# Shaping a minibinder against YcgE

A tyrosine projects from a helix of YcgE, an HTH-type transcriptional repressor from *Dermatophilus congolensis*, offering a broad ring and a hydroxyl group to any partner. Around it lie basic side chains, small nonpolar residues and short loops. A 93-residue minibinder meets this site mainly with its second and third helices.

Target sequence, possibly a single domain: MKIGDLALRAGVTVKALRYYESLGLLSPGRSENGYRVYSERDFLVTCEIRHLASCGIPPSRVRPFIECLDSGNEYSDDCPEAARLYEETMVEIERVMGELTRRHATLGEHLRRREERRLAAESSSLGD

Starting binder: MSEERRKLIEGIELAEKVRAELLEIRNGSASREEKVRKLAEAQEKQDKVHDAMEFGNSISDPSLEDLKRELLEKLDQYFVLYYGLQAKYVDNQ

Predicted starting complex, target first:
Amino acid sequence: MKIGDLALRAGVTVKALRYYESLGLLSPGRSENGYRVYSERDFLVTCEIRHLASCGIPPSRVRPFIECLDSGNEYSDDCPEAARLYEETMVEIERVMGELTRRHATLGEHLRRREERRLAAESSSLGD
Amino acid sequence: MSEERRKLIEGIELAEKVRAELLEIRNGSASREEKVRKLAEAQEKQDKVHDAMEFGNSISDPSLEDLKRELLEKLDQYFVLYYGLQAKYVDNQ
Repeated sequence: MKIGDLALRAGVTVKALRYYESLGLLSPGRSENGYRVYSERDFLVTCEIRHLASCGIPPSRVRPFIECLDSGNEYSDDCPEAARLYEETMVEIERVMGELTRRHATLGEHLRRREERRLAAESSSLGD
Repeated sequence: MSEERRKLIEGIELAEKVRAELLEIRNGSASREEKVRKLAEAQEKQDKVHDAMEFGNSISDPSLEDLKRELLEKLDQYFVLYYGLQAKYVDNQ
């Protein structure tokens, strides 16, 4: 398929596909007229790039997953290098989750203190 | 200020702007349908985002390495955010 057809099908821009190619992730063939011709493999790789990015692994770091498939493995994450990227990304996510948990607890404490002041003001019968 | 430095700074400003727009989509109370429409609008700006990325990758001047790294990291973060929102609102129905 031509680059425009791949972009439309995969839901990415043409420049995104050119970037993925520059990273060595896509290997299009050439037509007799010199146009890039993308395969079903290129479509599946583009979808994997989008999926991994949605999980926190940007396209610039995806190469180990694609190389794993190109080595004949059934799954892009069968290789130790891909598994290490999962683990690294999970550590980063855990750090953010910890920060968010702490922020949530702080606001919860503020709300509890606010409610205590409100109830005290009502009980002390601010006259009214 | 060199032309390369200026373009890296402009790229960083673009990255911050487009990321802020995506955060507004994520954090806002708009309907799913409106968020999908806003994501399509965000995609129309991605040509400029990729132009900034290509430019940053072309820089070899060691005195610009910190700006280059900042730009490319912010652009990576933008795509992670964008595809996360796509998965949430477009791909997951």

All structures and binding outcomes described here come from computational prediction, not experiment. Each round makes one or more replacements in the binder and compares the result with the current lead, initially the starting design.

## The flanks of helix 3

Round 1 makes L72→K, at a helix 3 leucine with no consistent hold on the target. The variant is far less likely to bind, by the model, and has no reliable docked position. The contacts do not explain so large an effect.

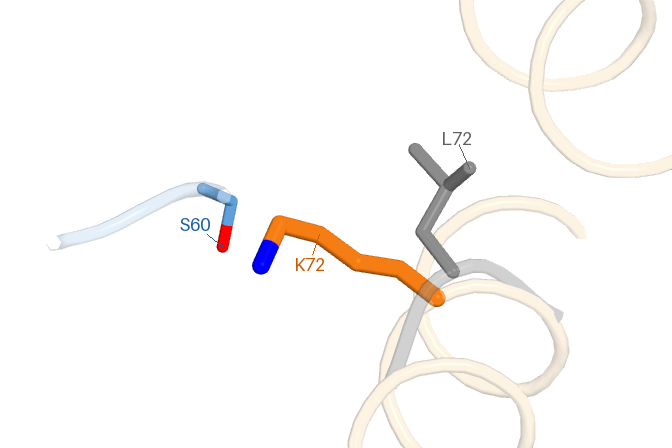
L72→K near target S60, overlaid on the lead's pose, with the old side chain gray, the new one orange and target residues blue. Here and below, any dashes link polar atoms that lie close in one sampled model; some don't hold up in repeat predictions, and the text doesn't count them.

Round 2 tries G84→Y, where the helix 3 glycine just grazes target S54. The replacement is predicted to be tolerated, with no real gain, so the lead stands. Tyrosine also only grazes S54, suggesting that its ring finds little to lie against.

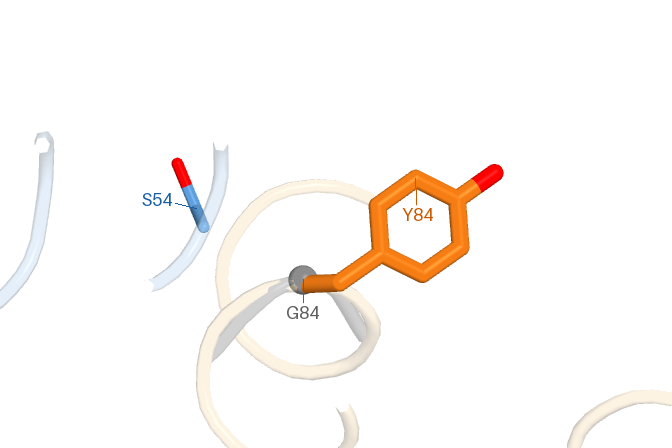
G84→Y beside target S54.

## The facing surfaces of helices 2 and 3

Round 3 combines Q46→V + D51→A + Y83→K. On helix 2, Q46 brushes target T13 and D51 forms a salt bridge with target K15. On helix 3, Y83 nestles among target V12, R50, A53 and S54 and hydrogen-bonds to target Y20. The combination is predicted to impair binding severely, leaving no dependable pose. Placing lysine in a partly nonpolar pocket beside an arginine is a plausible cause, though the other replacements may contribute.

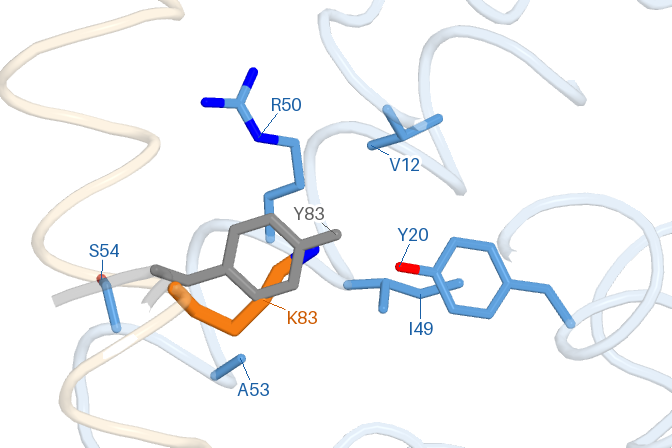
Y83→K overlaid on the lead's pose, among target V12, Y20, R50, A53 and S54.

Round 4 introduces D47→E + M53→R on helix 2, where D47 rests against target K15 and M53 against target Y19, the projecting tyrosine. This is a much poorer predicted binder, which the model cannot place with confidence. Arginine may cover the ring less well than uncharged methionine, but the two replacements cannot be judged separately.

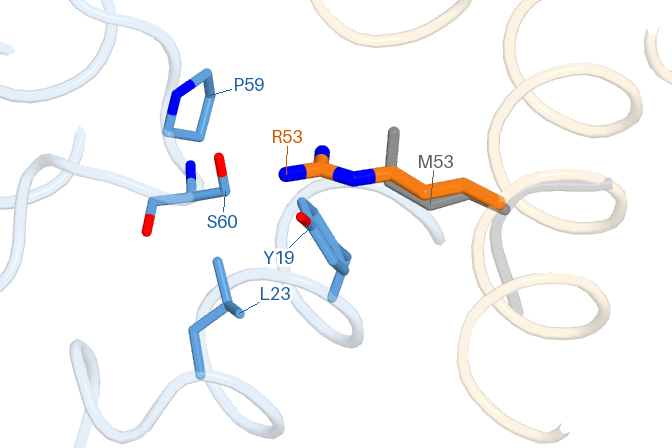
D47→E's companion replacement, M53→R, overlaid on the lead's pose near target Y19, L23, P59 and S60.

Round 5 tests V80→N. This helix 3 valine lies against G56 and P58 in a target loop. The replacement is predicted to destabilize the complex greatly, and no clear arrangement emerges. Glycine and proline present a largely nonpolar surface, which probably cannot repay an amide for the water it sheds.

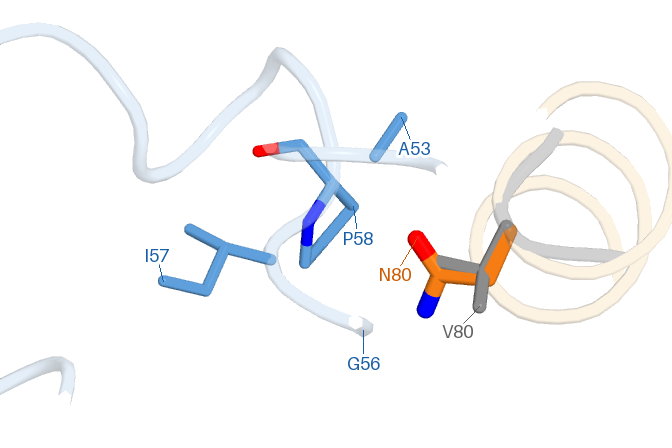
V80→N overlaid on the lead's pose, beside target G56, I57 and P58.

## The pocket beside target R50

Round 6 makes Y83→L, removing both the ring from the pocket of target V12, R50, A53 and S54 and the hydrogen bond to target Y20. It is predicted to be highly damaging, and the docking becomes uncertain. Hydrophobicity alone seems insufficient, since branched leucine lacks the reach and flat face of a ring.

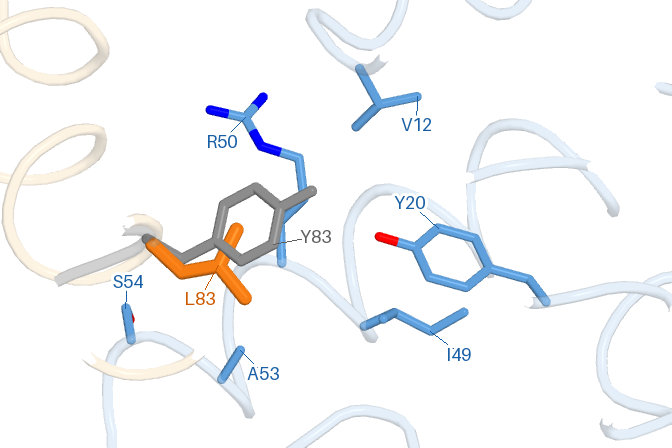
Y83→L overlaid on the lead's pose, among target V12, Y20, R50, A53 and S54.

Round 7 pairs Q46→M + Y83→F, changing the glutamine that brushes target T13 and the same pocket tyrosine. The pair is predicted to improve binding and becomes the current lead. F83 keeps the pocket contacts without the bond to target Y20, while M46 makes no lasting contact. Elsewhere, binder L72 and L75 reach target Y19, binder E54 forms a salt bridge with target R18, and binder Q43 loses its hydrogen bond to the backbone of target G11. The hydroxyl is evidently dispensable here, although neither replacement can claim the gain alone.

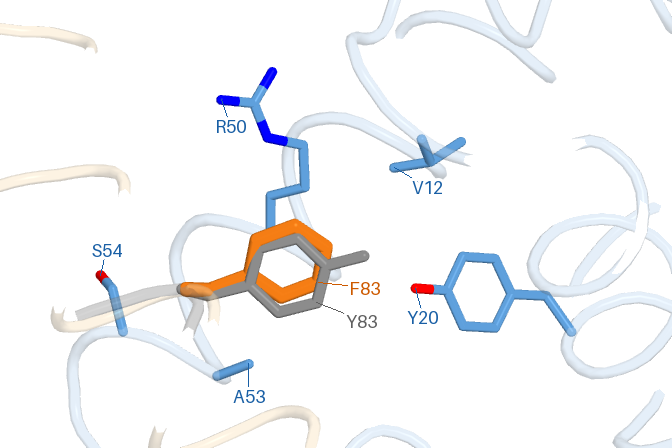
Y83→F among target V12, Y20, R50, A53 and S54.

## The surfaces around target Y19 and P58

Round 8 applies D51→E + D76→H. D51 leans on target K15 and pairs with its charge, while D76, on helix 3, touches target P58 and hydrogen-bonds to target S60. By the model, binding becomes much less likely, with no trustworthy pose. Glutamate preserves the charge, so suspicion falls on the bulkier histidine, but the pairing leaves this unproven.

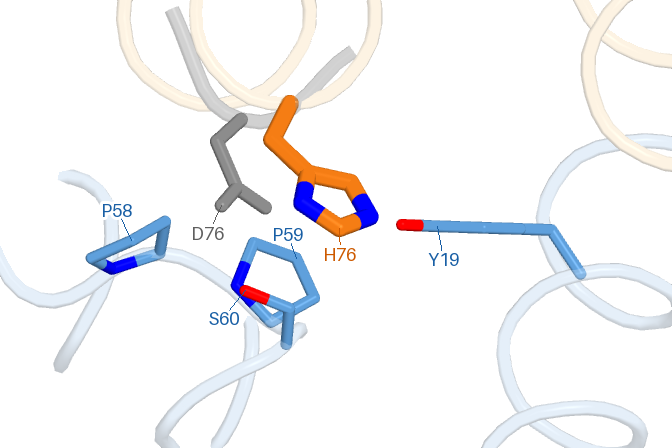
D76→H overlaid on the lead's pose, near target Y19, P58, P59 and S60.

Round 9 revisits V80→N in the current lead, whose valine still covers target G56 and P58. Again the replacement is predicted to impair binding sharply, and the binder finds no settled position. The same result in two backgrounds strengthens the inference that this patch disfavors an amide.

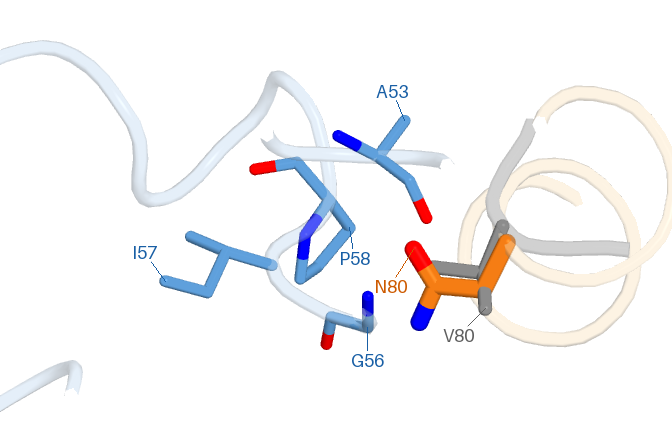
V80→N overlaid on the lead's pose, next to target A53, G56 and P58.

Round 10 brings L72→W + L75→M + Q86→Y to helix 3. Both leucines touch target Y19, L72 also meets target S60, and Q86 hydrogen-bonds to target R50. The set is predicted to destabilize the complex markedly, and its geometry is unresolved. Crowding by tryptophan and loss of the glutamine's hydrogen bond are both possible causes.

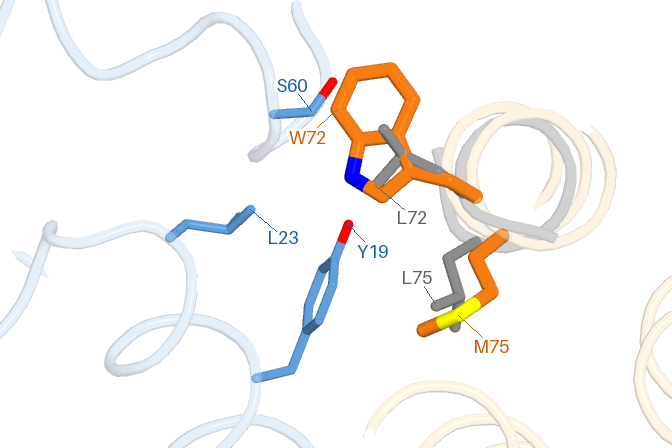
L72→W + L75→M overlaid on the lead's pose, near target Y19, L23 and S60.

## The pocket and its rim

Round 11 makes F83→Q, replacing the ring held by target V12, R50, A53 and S54. The result is a far poorer predicted binder with no convincing pose. A flexible polar side chain presumably leaves the pocket's nonpolar surfaces poorly covered.

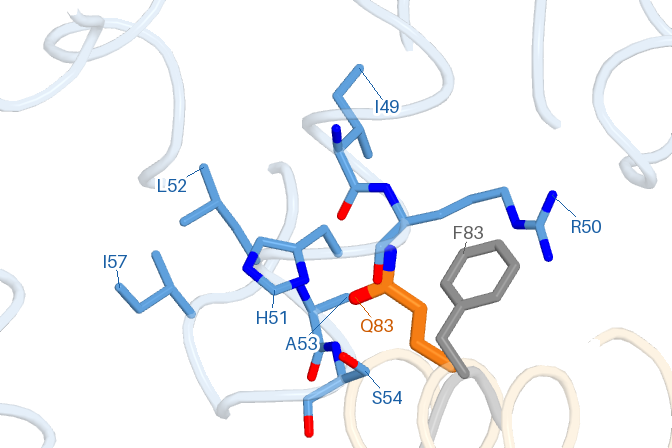
F83→Q overlaid on the lead's pose, near target I49, R50, A53 and S54.

Round 12 enlarges the same pocket ring with F83→W. This is predicted to be damaging, though less so than glutamine. Tryptophan retains the pocket contacts, and binder D47 gains target T13. However, binder L72 loses target Y19, and binder F79, on helix 3, loses both target A16 and Y19. The larger ring appears to fit at the cost of shifting the helix.

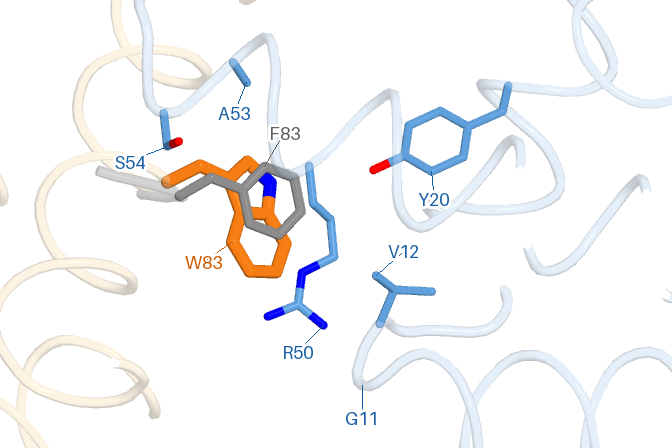
F83→W among target V12, Y20, R50, A53 and S54.

Round 13 tries G84→P at the glycine that skims target S54. The replacement is predicted to be advantageous and is carried forward in the current lead. Proline now sits against S54, a contact that binder F83 gives up. Proline often disrupts helices, but near the end of helix 3 its compact ring may fit the rim where tyrosine added nothing.

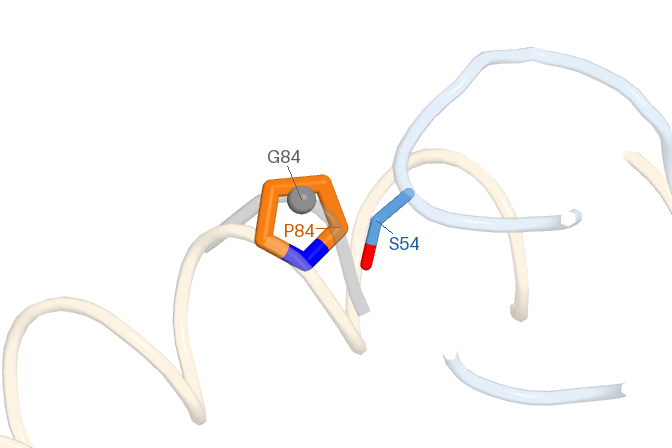
G84→P beside target S54.

Round 14 combines L75→M + F83→Q + D91→I. L75 touches target Y19, F83 contacts target V12, R50 and A53, and D91, in the loop after helix 3, forms a salt bridge with target R50. The variant is much less likely to bind, by the model, and cannot be docked reliably. Given round 11, the glutamine may suffice to explain this, so the salt bridge's value remains unclear.

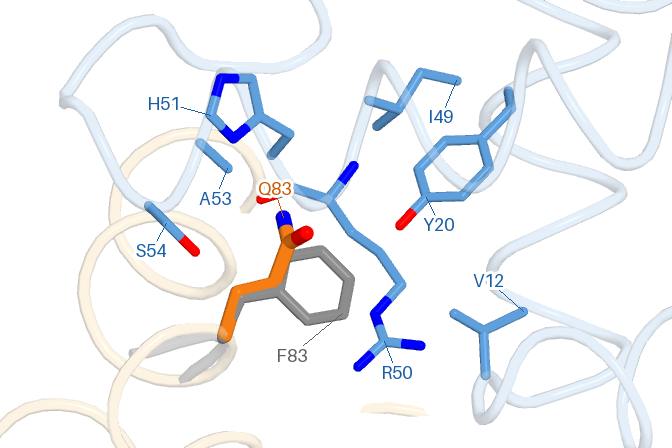
F83→Q overlaid on the lead's pose, among target V12, Y20, R50 and A53.

## From target T13 to the Y19 ring

Round 15 tests L72→W + L75→S + D91→E. In the lead, L72 meets target S60, L75 meets target Y19 and D91 pairs with target R50. Together they are predicted to impair binding greatly. E91 preserves the salt bridge, but W72 and S75 only skim Y19. Binder D47 gains target T13, and binder D76 gains a hydrogen bond to Y19. These additions apparently cannot offset the changes, which include thinner cover over the ring.

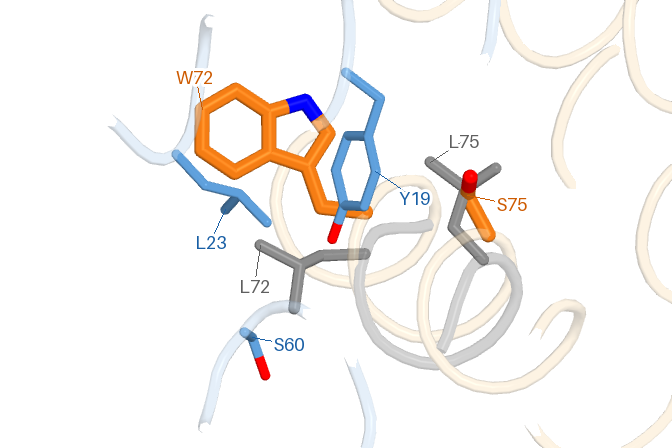
L72→W + L75→S near target Y19, L23 and S60.

Round 16 makes D47→Y + V80→I + Q86→Y. D47 adjoins target K15, V80 covers target G56 and P58, and Q86 now hydrogen-bonds to both target R50 and the backbone of target G11. The trio is predicted to be very damaging and yields no credible pose. Every replacement adds bulk, so crowding is plausible, but no single culprit can be identified.

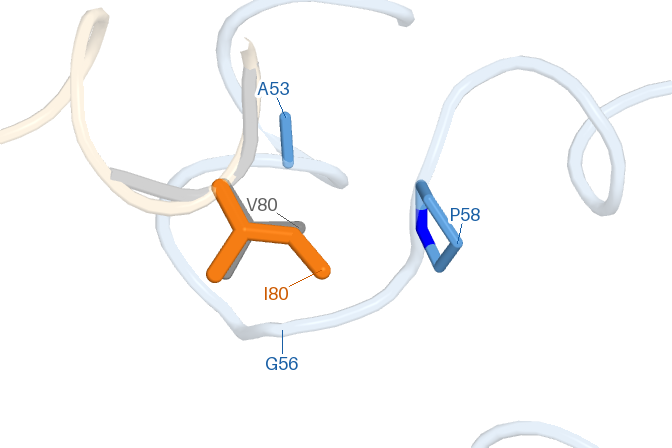
V80→I overlaid on the lead's pose, beside target A53, G56 and P58.

Round 17 joins Q43→S + L75→M. Q43, on helix 2, rests on target T13, and L75 on target Y19. This variant is a poorer predicted binder. Methionine keeps the Y19 contact and binder D76 adds a hydrogen bond to that tyrosine, but serine scarcely reaches T13. The shortened side chain is a reasonable suspect, though it is not tested alone.

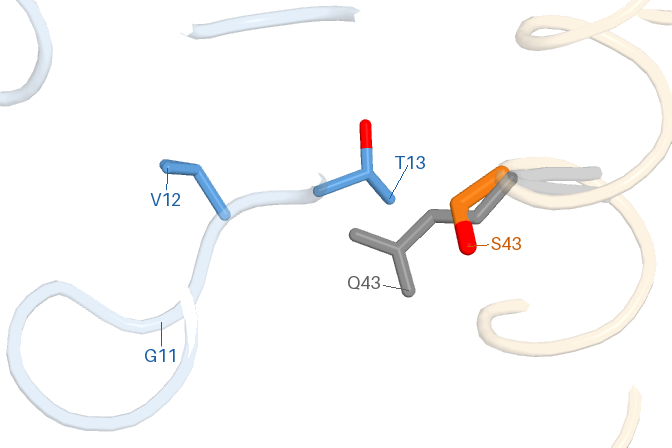
Q43→S near target G11, V12 and T13.

Round 18 applies D51→R + L72→V + L75→Y, altering the salt bridge to target K15 and the leucines against target S60 and Y19. The combination is predicted to stabilize the complex and becomes the current lead. Y75 lies against Y19, while V72 only brushes that ring and R51 only brushes K15. Binder E54 takes over the salt bridge to K15, binder H50 leaves Y19 and hydrogen-bonds to the K15 backbone, and binder D47 gains target T13. Aromatic contact at position 75 may help, and the new partner for K15 may make the charge reversal affordable, but the credit belongs to the set.

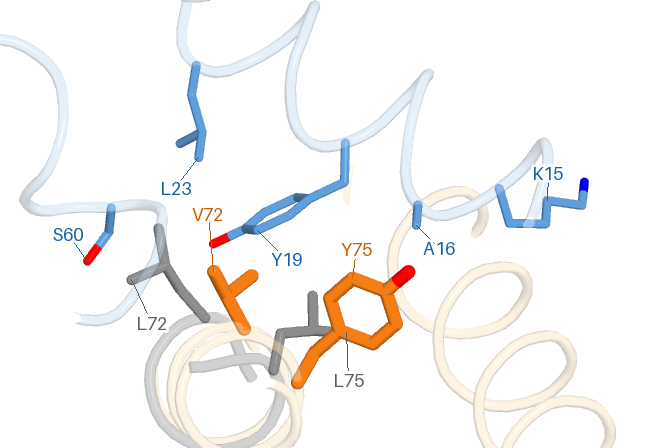
L75→Y + L72→V near target K15, A16, Y19, L23 and S60.

Round 19 makes F79→M, at the helix 3 ring that spans target A16, Y19, Y20 and P59. The model rates it far less likely to bind and gives it no secure position. A narrow, flexible methionine probably cannot fill this broad hydrophobic recess.

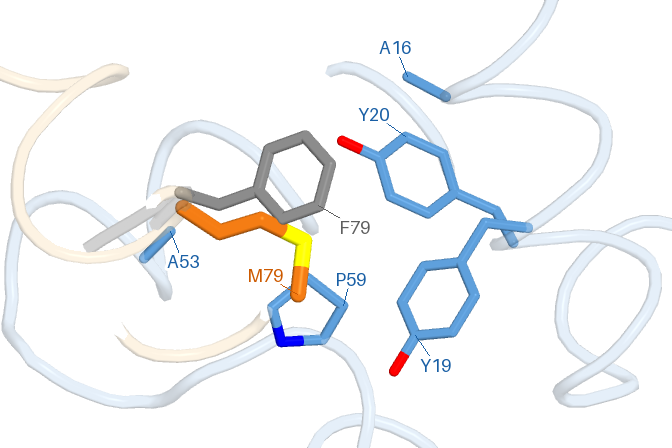
F79→M overlaid on the lead's pose, among target A16, Y19, Y20 and P59.

## The assembled interface

The best design is the lead from round 18, carrying Q46→M + D51→R + L72→V + L75→Y + Y83→F + G84→P. It is a far better predicted binder than the starting design, and its interface is modelled with confidence.

Final binder: MSEERRKLIEGIELAEKVRAELLEIRNGSASREEKVRKLAEAQEKMDKVHRAMEFGNSISDPSLEDLKRELVEKYDQYFVLYFPLQAKYVDNQ

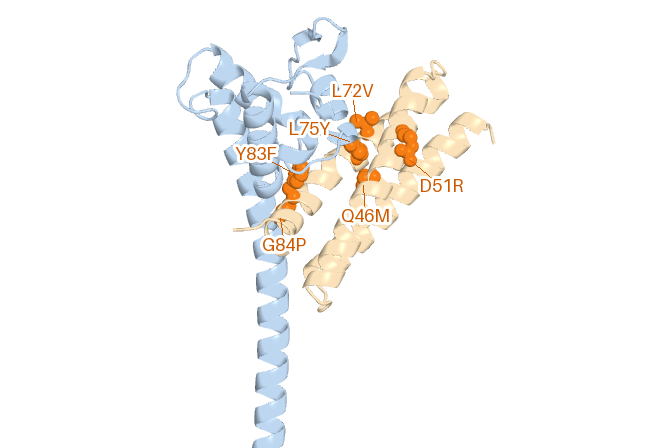
The final complex, with the target pale blue, the binder pale orange and side chains that differ from the start shown as orange spheres.

## What the target asks of a binder

The predictions favor a nonpolar core on binder helix 3. It has phenylalanine at 79 against target A16, Y19, Y20 and P59, valine at 80 over target G56 and P58, and phenylalanine at 83 between target V12, R50 and A53. Tyrosine also serves at 83, and proline at 84 suits target S54. Binder M53 and Y75 cover target Y19, although the evidence for each comes from combined replacements.

Polar contacts surround this core in the favored design, with their individual values less certain. Binder Q43 and D47 meet target T13, and binder H50 and E54 engage target K15. Binder D76 hydrogen-bonds to target Y19 and S60, while binder Q86 and D91 hold target R50.

The predictions argue against methionine at 79, asparagine at 80, lysine at 72, and leucine, glutamine or oversized tryptophan at 83. Above all, they favor well-fitted rings in the target's recesses, with charged groups kept at the edge beside complementary partners.